# Reshaping a minibinder against a DUF488 domain-containing protein

A tryptophan sits in a loop of our target, a DUF488 domain-containing protein, just after an aspartate and an isoleucine. Against this stretch lies a helical minibinder of 93 residues, which we alter round by round, always starting from the template, the best design so far. All the structures and binding changes here come from computation, not experiment.

Target: MPSLYSSKVKRSYGGILDKGGQMTVTTKRIYEPYAKRDGLRIFVDRLWARGLSKEDAHVDIWLKDIAPSDGLRKWFGHDPEKWQEFKKRYKAELKTNEALIELKKYARKQNITLLYGAKDERHNQAVVLKELL

Starting binder: DAELRRAIRRIYRRLMRALERRARRSPRVRRLLERVRRAGTEDEFVEGFAGSEQAQDAENEPALAIAAVRHMAREYGLSSDDRSDLFRAMFLD

Predicted structure:
Amino acid sequence: MPSLYSSKVKRSYGGILDKGGQMTVTTKRIYEPYAKRDGLRIFVDRLWARGLSKEDAHVDIWLKDIAPSDGLRKWFGHDPEKWQEFKKRYKAELKTNEALIELKKYARKQNITLLYGAKDERHNQAVVLKELL
Amino acid sequence: DAELRRAIRRIYRRLMRALERRARRSPRVRRLLERVRRAGTEDEFVEGFAGSEQAQDAENEPALAIAAVRHMAREYGLSSDDRSDLFRAMFLD
């Protein structure tokens, strides 16, 4: 029998919130290693990650429908000078996207990590999604 | 450990009820539910998962639920699409 000396955190299955009472949202390249603190791992690219098997990616949900439209993605081309306009156009696409409603539900219930493939860690769609959560 | 097993059983039953509801509206989820039922029983799942490091390391019920879905998908050999459907059933219903 687990002893009465077990940590309440390890044996309690009631909810335990961090100090702010808020779930966390993190962004992370899909090629970075899995970490337990990642929580629910949600991949937000439209296309699967090159050179990474689905087994090795540890993706819980591939939410491809939340990704920028192909036209917007190609126009952006990861150009930092287009970043402010990209954010504006992507947020406009997201206003009518049911996948954002789904993503918000996940973020309210547990910690989540938004996974993306792009090398530019500051100028990608996951950064925009984090701002909206 | 009885408390851990009770929590896992609650999670399993919640997941199975959600899959049953979704299966009425979705042939894809119906086939997923059939694969899950053929792969193991409730008791087999509870005992197998309770013995895992992931179950024992979970700090709260949401973390335990995430670990449970991951465990089911891995141990039952489910596809990434099936795994996504399990997570939707667990966390959107």

At the outset, the binder's sixth helix runs past the target's Val59, Asp60 and Ile61 to a helix bearing Glu102, Lys105 and Tyr106. Its fifth helix supplies Arg70, which forms a salt bridge with the target's Asp60, and its first helix rests on the target's Tyr13.

## Round 1: R83F+F87L

The binder's Arg83 hydrogen-bonds to the backbone of the target's Val59, while its Phe87 lies against the target's Leu40, Asp60 and Ile61. If we introduce R83F+F87L, the prediction is far looser binding, so the starting design remains the template.

No reliable pose emerges. Phenylalanine cannot supply arginine's hydrogen bond, which may matter, but the two replacements cannot be judged separately.

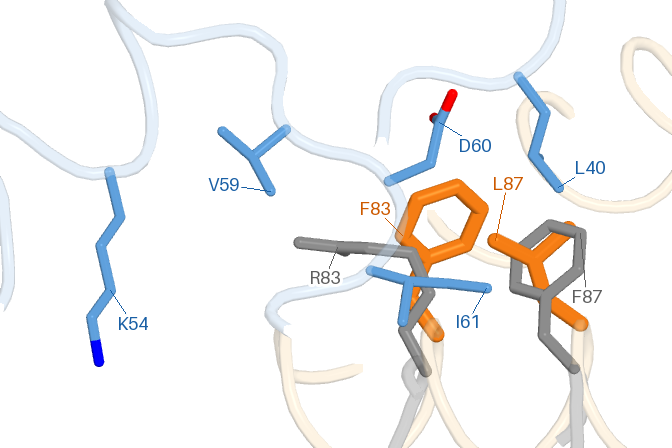
R83F+F87L near the target's Leu40, Val59, Asp60 and Ile61, with old side chains in gray, new ones in orange and target residues in blue. Dashes in these pictures mark polar contacts in a single prediction; the description keeps to bonds found in a majority of the models.

## Round 2: F87M

Now Phe87 alone is replaced, on its patch of the target's Leu40, Asp60 and Ile61. Incorporating F87M is expected to boost affinity, and this design becomes the template.

Met87 covers the same residues, and the gain comes despite a lost salt bridge between the binder's Asp1 and the target's Arg11. A flexible, unbranched chain may settle into this patch more comfortably than a rigid ring.

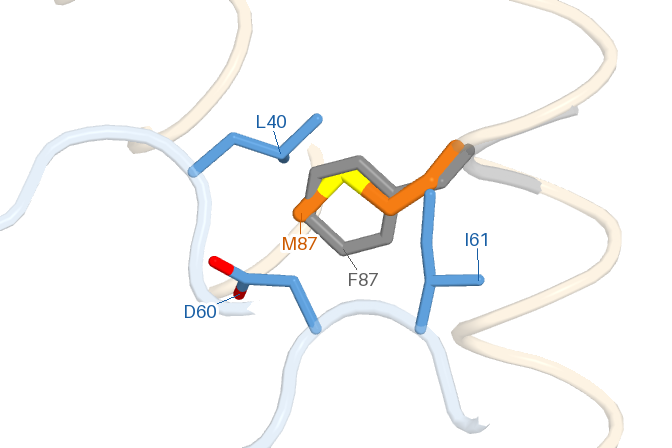
F87M beside the target's Leu40, Asp60 and Ile61.

## Round 3: P62A+M87A

The binder's Pro62 leans on the target's Leu17, and Met87 occupies the patch just described. With P62A+M87A, the modelled interface is likely worse than the template's, and we drop the pair.

Ala62 only grazes the target's Leu17 and Gln110, while Ala87 keeps Ile61 but no longer reaches Leu40 or Asp60. Both smaller side chains give up packing, so either could be responsible.

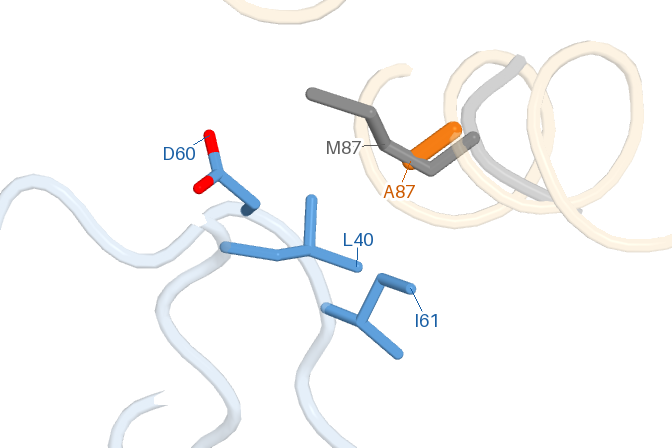
M87A with the target's Leu40, Asp60 and Ile61.

## Round 4: S84V

The binder's Ser84 forms a hydrogen bond with the backbone of the target's Trp62. Following S84V, the binder is predicted to bind more weakly, so serine stays.

Val84 touches the target's Ile61, but the hydrogen bond disappears and the pose shifts. Nonpolar contact alone seems a poor trade for a polar link to the backbone.

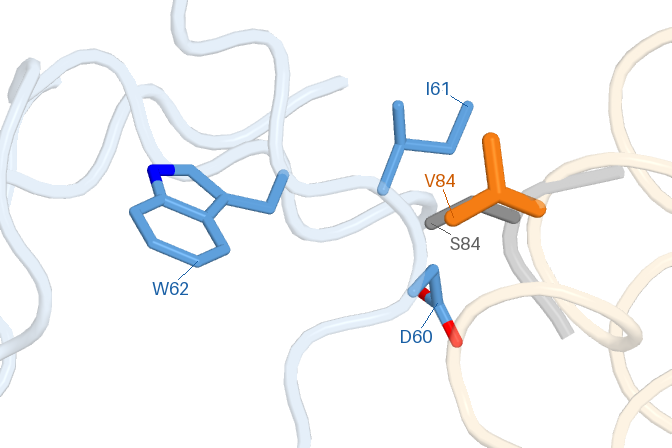
S84V next to the target's Asp60, Ile61 and Trp62.

## Round 5: E61D+S80D

In the template, the binder's Glu61 brushes the target's Ser12, Tyr13 and Gly14, and its Ser80 rests against the target's Lys54. For predicted binding, E61D+S80D is detrimental, and neither is kept.

Asp61 settles on the target's Ile16, while Asp80 hardly meets Lys54, forming no salt bridge despite their opposite charges. The binder's Arg10 also loses a hydrogen bond to the target's Tyr13 backbone, which may contribute.

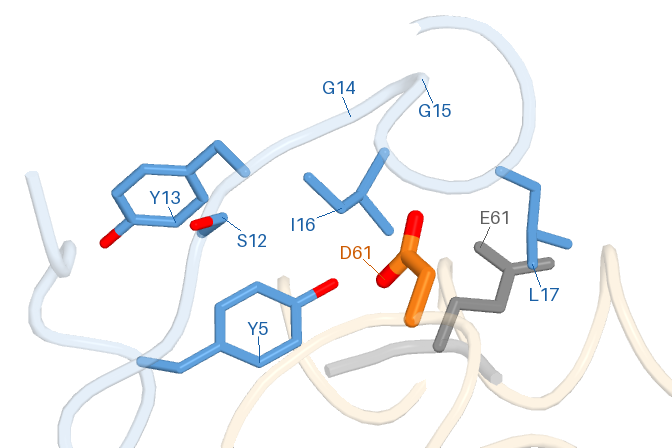
E61D beside the target's stretch from Ser12 to Leu17.

## Round 6: A7N+L92F

The binder's Ala7 sits on the target's Tyr13, and its Leu92 lies against the target's Glu102, Lys105 and Tyr106. If we introduce A7N+L92F, we see looser binding in the model, and the template stands.

Asn7 finds no lasting partner. Phe92 keeps leucine's neighbors, but the pose moves and the hydrogen bond from Arg10 is again lost. The cost could come from weaker contact around Tyr13 or from accommodating the larger ring.

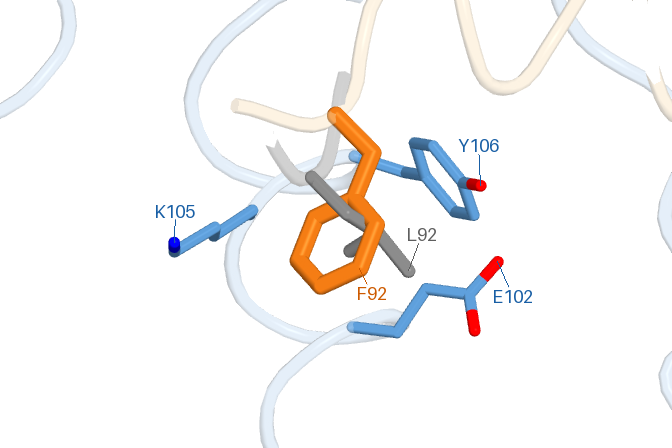
L92F against the target's Glu102, Lys105 and Tyr106.

## Round 7: S84R+L92A

Here the replacements fall on Ser84, bonded to the target's Trp62 backbone, and Leu92, on the target's helix. Incorporating S84R+L92A is predicted to reduce affinity, so we set it aside.

Arg84 contacts the target's Ile61 and forms a salt bridge with Glu102, but gives up the Trp62 bond. Ala92 stays on Lys105 and Tyr106 and bonds to Lys105 through its own backbone, yet leaves Glu102. The new polar contacts apparently fail to cover the losses.

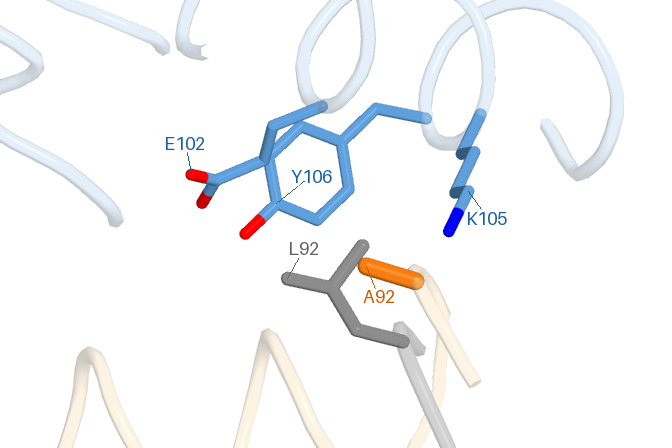
L92A facing the target's Glu102, Lys105 and Tyr106.

## Round 8: L4V+R88W

The binder's Leu4 touches the target's Tyr13, and its Arg88 forms a salt bridge with the target's Glu102. The computed interface for L4V+R88W is likely far worse than the template's, and the pair is discarded.

Val4 still touches Tyr13. Trp88 lies against Glu102 with no charge to offer it, making the lost salt bridge the leading suspect, though that replacement is not tested alone.

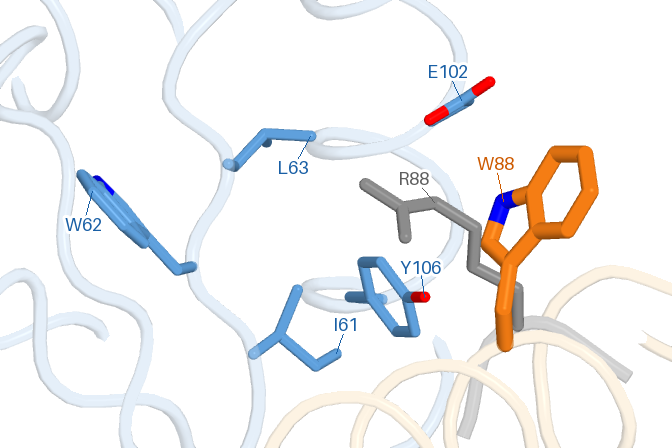
R88W among the target's Ile61, Trp62, Glu102 and Tyr106.

## Round 9: I11L+S84T

The binder's Ile11 has no consistent contact with the target, while Ser84 holds its bond to the target's Trp62 backbone. Following I11L+S84T, the binder is expected to bind more strongly, and both replacements enter the template.

Thr84 keeps that bond and adds packing on the target's Ile61, while the binder's Arg83 and Arg88 nestle against the target's Asp60 and Glu102, respectively. Threonine is shaped like valine but retains a hydroxyl, which plausibly explains their different outcomes. Leu11 makes no steady contact, though it could help indirectly.

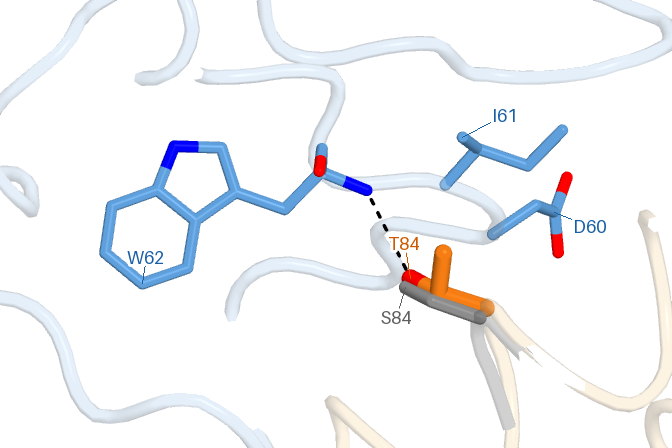
S84T beside the target's Asp60, Ile61 and Trp62.

## Round 10: E3L+T84W

The binder's Glu3 skims the target's Arg11 and Tyr13, and Thr84 engages the target's Ile61 and Trp62. For modelled binding, E3L+T84W is beneficial, giving us a new template.

Trp84 spreads across the target's Trp48, Lys54, Val59, Asp60, Ile61 and Trp62, and hydrogen-bonds to the Val59 backbone. The binder's Arg88 takes over the bond to the Trp62 backbone, although the extra arginine packing from the previous round is lost.

Tryptophan combines a broad surface with a hydrogen-bond donor, which seems to suit this spot. Leu3 has no steady partner, so Trp84 is the likelier source of the gain, although the two arrive together.

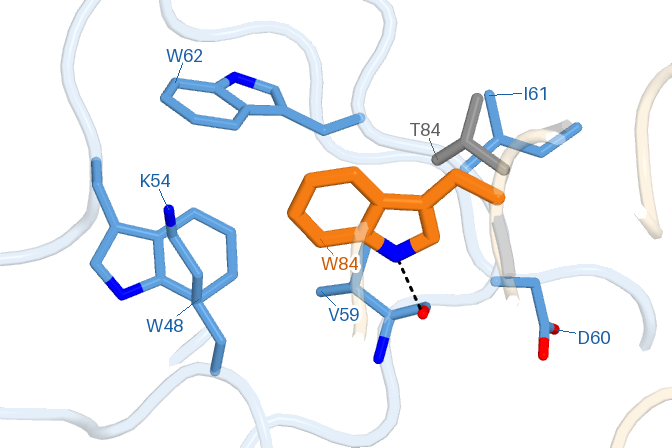
T84W with the target's Trp48, Lys54, Val59, Asp60, Ile61 and Trp62.

## Round 11: A58Q+S80D

The binder's Ala58, in a loop, has no regular target partner, and Ser80 rests on the target's Lys54. If we introduce A58Q+S80D, the model gives looser binding, and we keep the template.

Gln58 just reaches the target's Tyr13 and Lys36, and Asp80 touches Lys54, again without a salt bridge. Meanwhile, Trp84 loses contact with the target's Trp48, and Met87 with its Leu40. That disturbed packing may explain the decline.

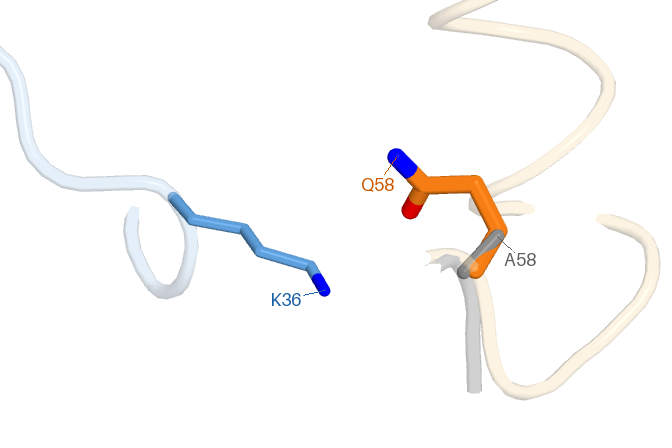
A58Q near the target's Lys36.

## Round 12: L3M+E59H

Neither Leu3 nor Glu59 of the binder touches the target consistently. Incorporating L3M+E59H is expected to leave affinity about the same, and the template is unchanged.

Met3 and His59 are equally detached, which probably explains the lack of effect.

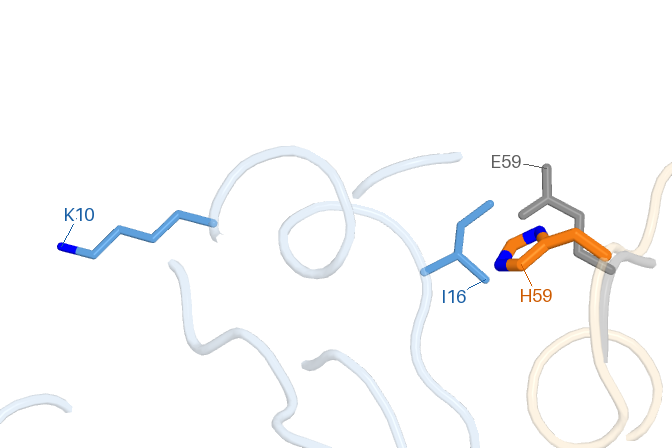
E59H with the target's Lys10 and Ile16.

## Round 13: N60D

The binder's Asn60 is another loop residue without a steady partner. With N60D, the predicted interface is likely about equal to the template's, so asparagine stays.

The new aspartate only grazes the target's Ser12. It forms no salt bridge with the nearby lysines, so its charge appears to add little.

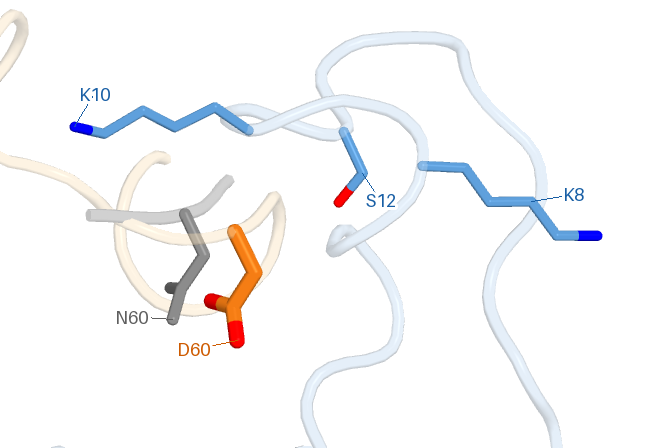
N60D near the target's Lys8, Lys10 and Ser12.

## Round 14: D1Y+R88I

The binder's Asp1 lightly touches the target's Tyr5, while Arg88 links the target's Trp62 backbone and Glu102. Following D1Y+R88I, the binder is computed to bind more weakly, and we carry neither forward.

Tyr1 has no lasting contact. Ile88 rests on the target's Ile61 but can supply neither the hydrogen bond nor the salt bridge, which is probably the greater loss.

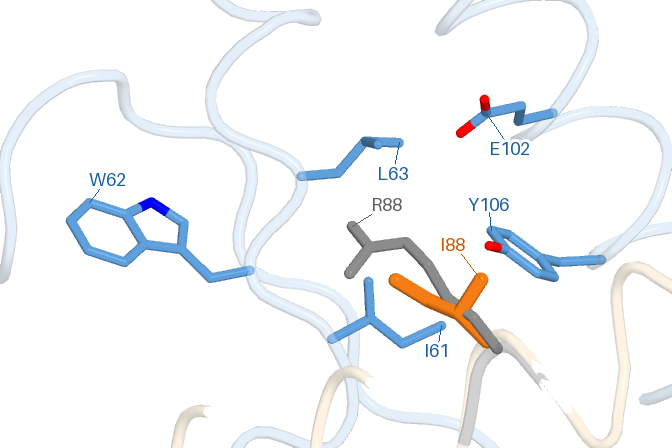
R88I among the target's Ile61, Trp62, Glu102 and Tyr106.

## Round 15: R88H+L92N

Arg88 holds the target's Trp62 and Glu102, and one helical turn away, Leu92 covers the target's Glu102, Lys105 and Tyr106. For predicted binding, R88H+L92N is severely detrimental, so the template holds.

His88 hydrogen-bonds to the target's Tyr106 in place of arginine's partners, and Asn92 retains only Tyr106. Histidine is shorter than arginine and mostly uncharged, and asparagine is more polar than leucine, so both may weaken the grip around Glu102.

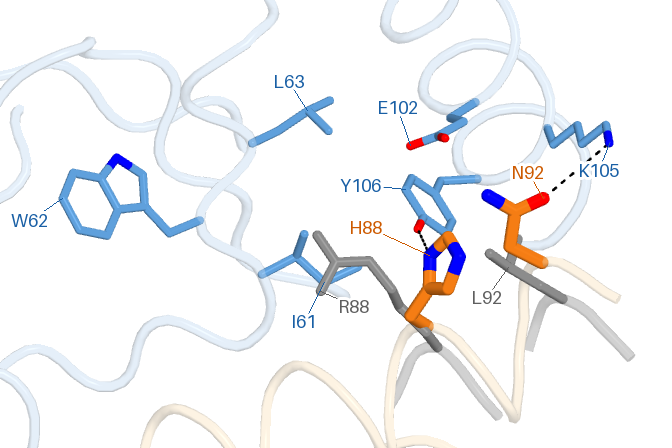
R88H+L92N with the target's Trp62, Glu102, Lys105 and Tyr106.

## Round 16: R83E+L92Q

The binder's Arg83 bonds to the target's Val59 backbone, and Leu92 sits on the target's helix. If we introduce R83E+L92Q, the prediction is much looser binding, and the pair is left out.

Glu83 loses that bond and brings a negative charge close to the target's Asp60. Gln92 keeps only Glu102, and Arg88 lets go of the Trp62 backbone. Repulsion and lost contacts probably combine, in unknown proportions.

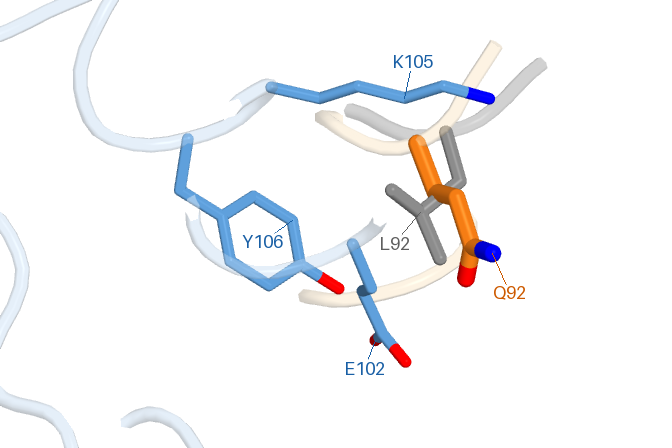
L92Q beside the target's Glu102, Lys105 and Tyr106.

## The resulting design

The best design overall comes from round 10 and differs from the start by E3L+I11L+S84W+F87M. It is predicted to bind far better than the starting binder, with a confidently modelled interface.

Final binder: DALLRRAIRRLYRRLMRALERRARRSPRVRRLLERVRRAGTEDEFVEGFAGSEQAQDAENEPALAIAAVRHMAREYGLSSDDRWDLMRAMFLD

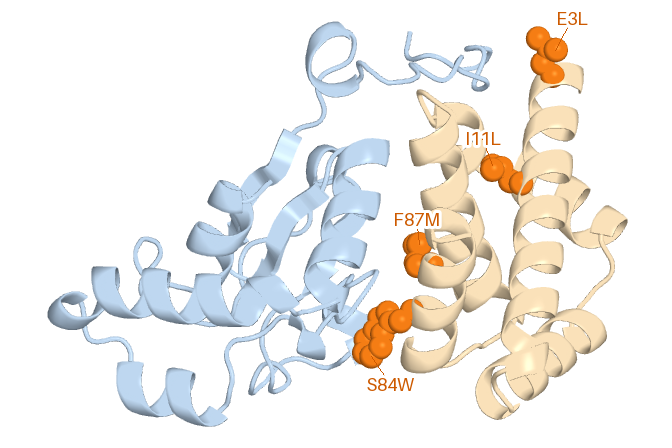
The whole final complex, with the target in pale blue, the binder in pale orange and side chains that differ from the start as orange spheres.

## What this target wants from a binder

The predictions favor an interface carried by the binder's sixth helix. Position 84 does best with a side chain that both packs and hydrogen-bonds to the target's backbone, above all tryptophan, reaching from the target's Trp48 to its Trp62. Position 87 favors methionine, long and flexible, over the target's Leu40, Asp60 and Ile61.

Arginine is favored at 83, for the target's Val59 backbone, and at 88, for its Trp62 backbone and Glu102. Leucine at 92 suits the target's helix around Tyr106. Every design altering these positions has weaker predicted binding, though each also carries a second replacement. The binder's Asp57, Ile66, Arg70 and Phe91 complete the interface but are never varied.

The predictions argue against valine at 84, shrinking 87, removing the positive charge at 88, polar side chains at 92, and negative charge near the target's Asp60. Aspartate at 80 appears only in designs predicted to bind less well, while the replacements tried at binder positions 59 and 60 make little computed difference.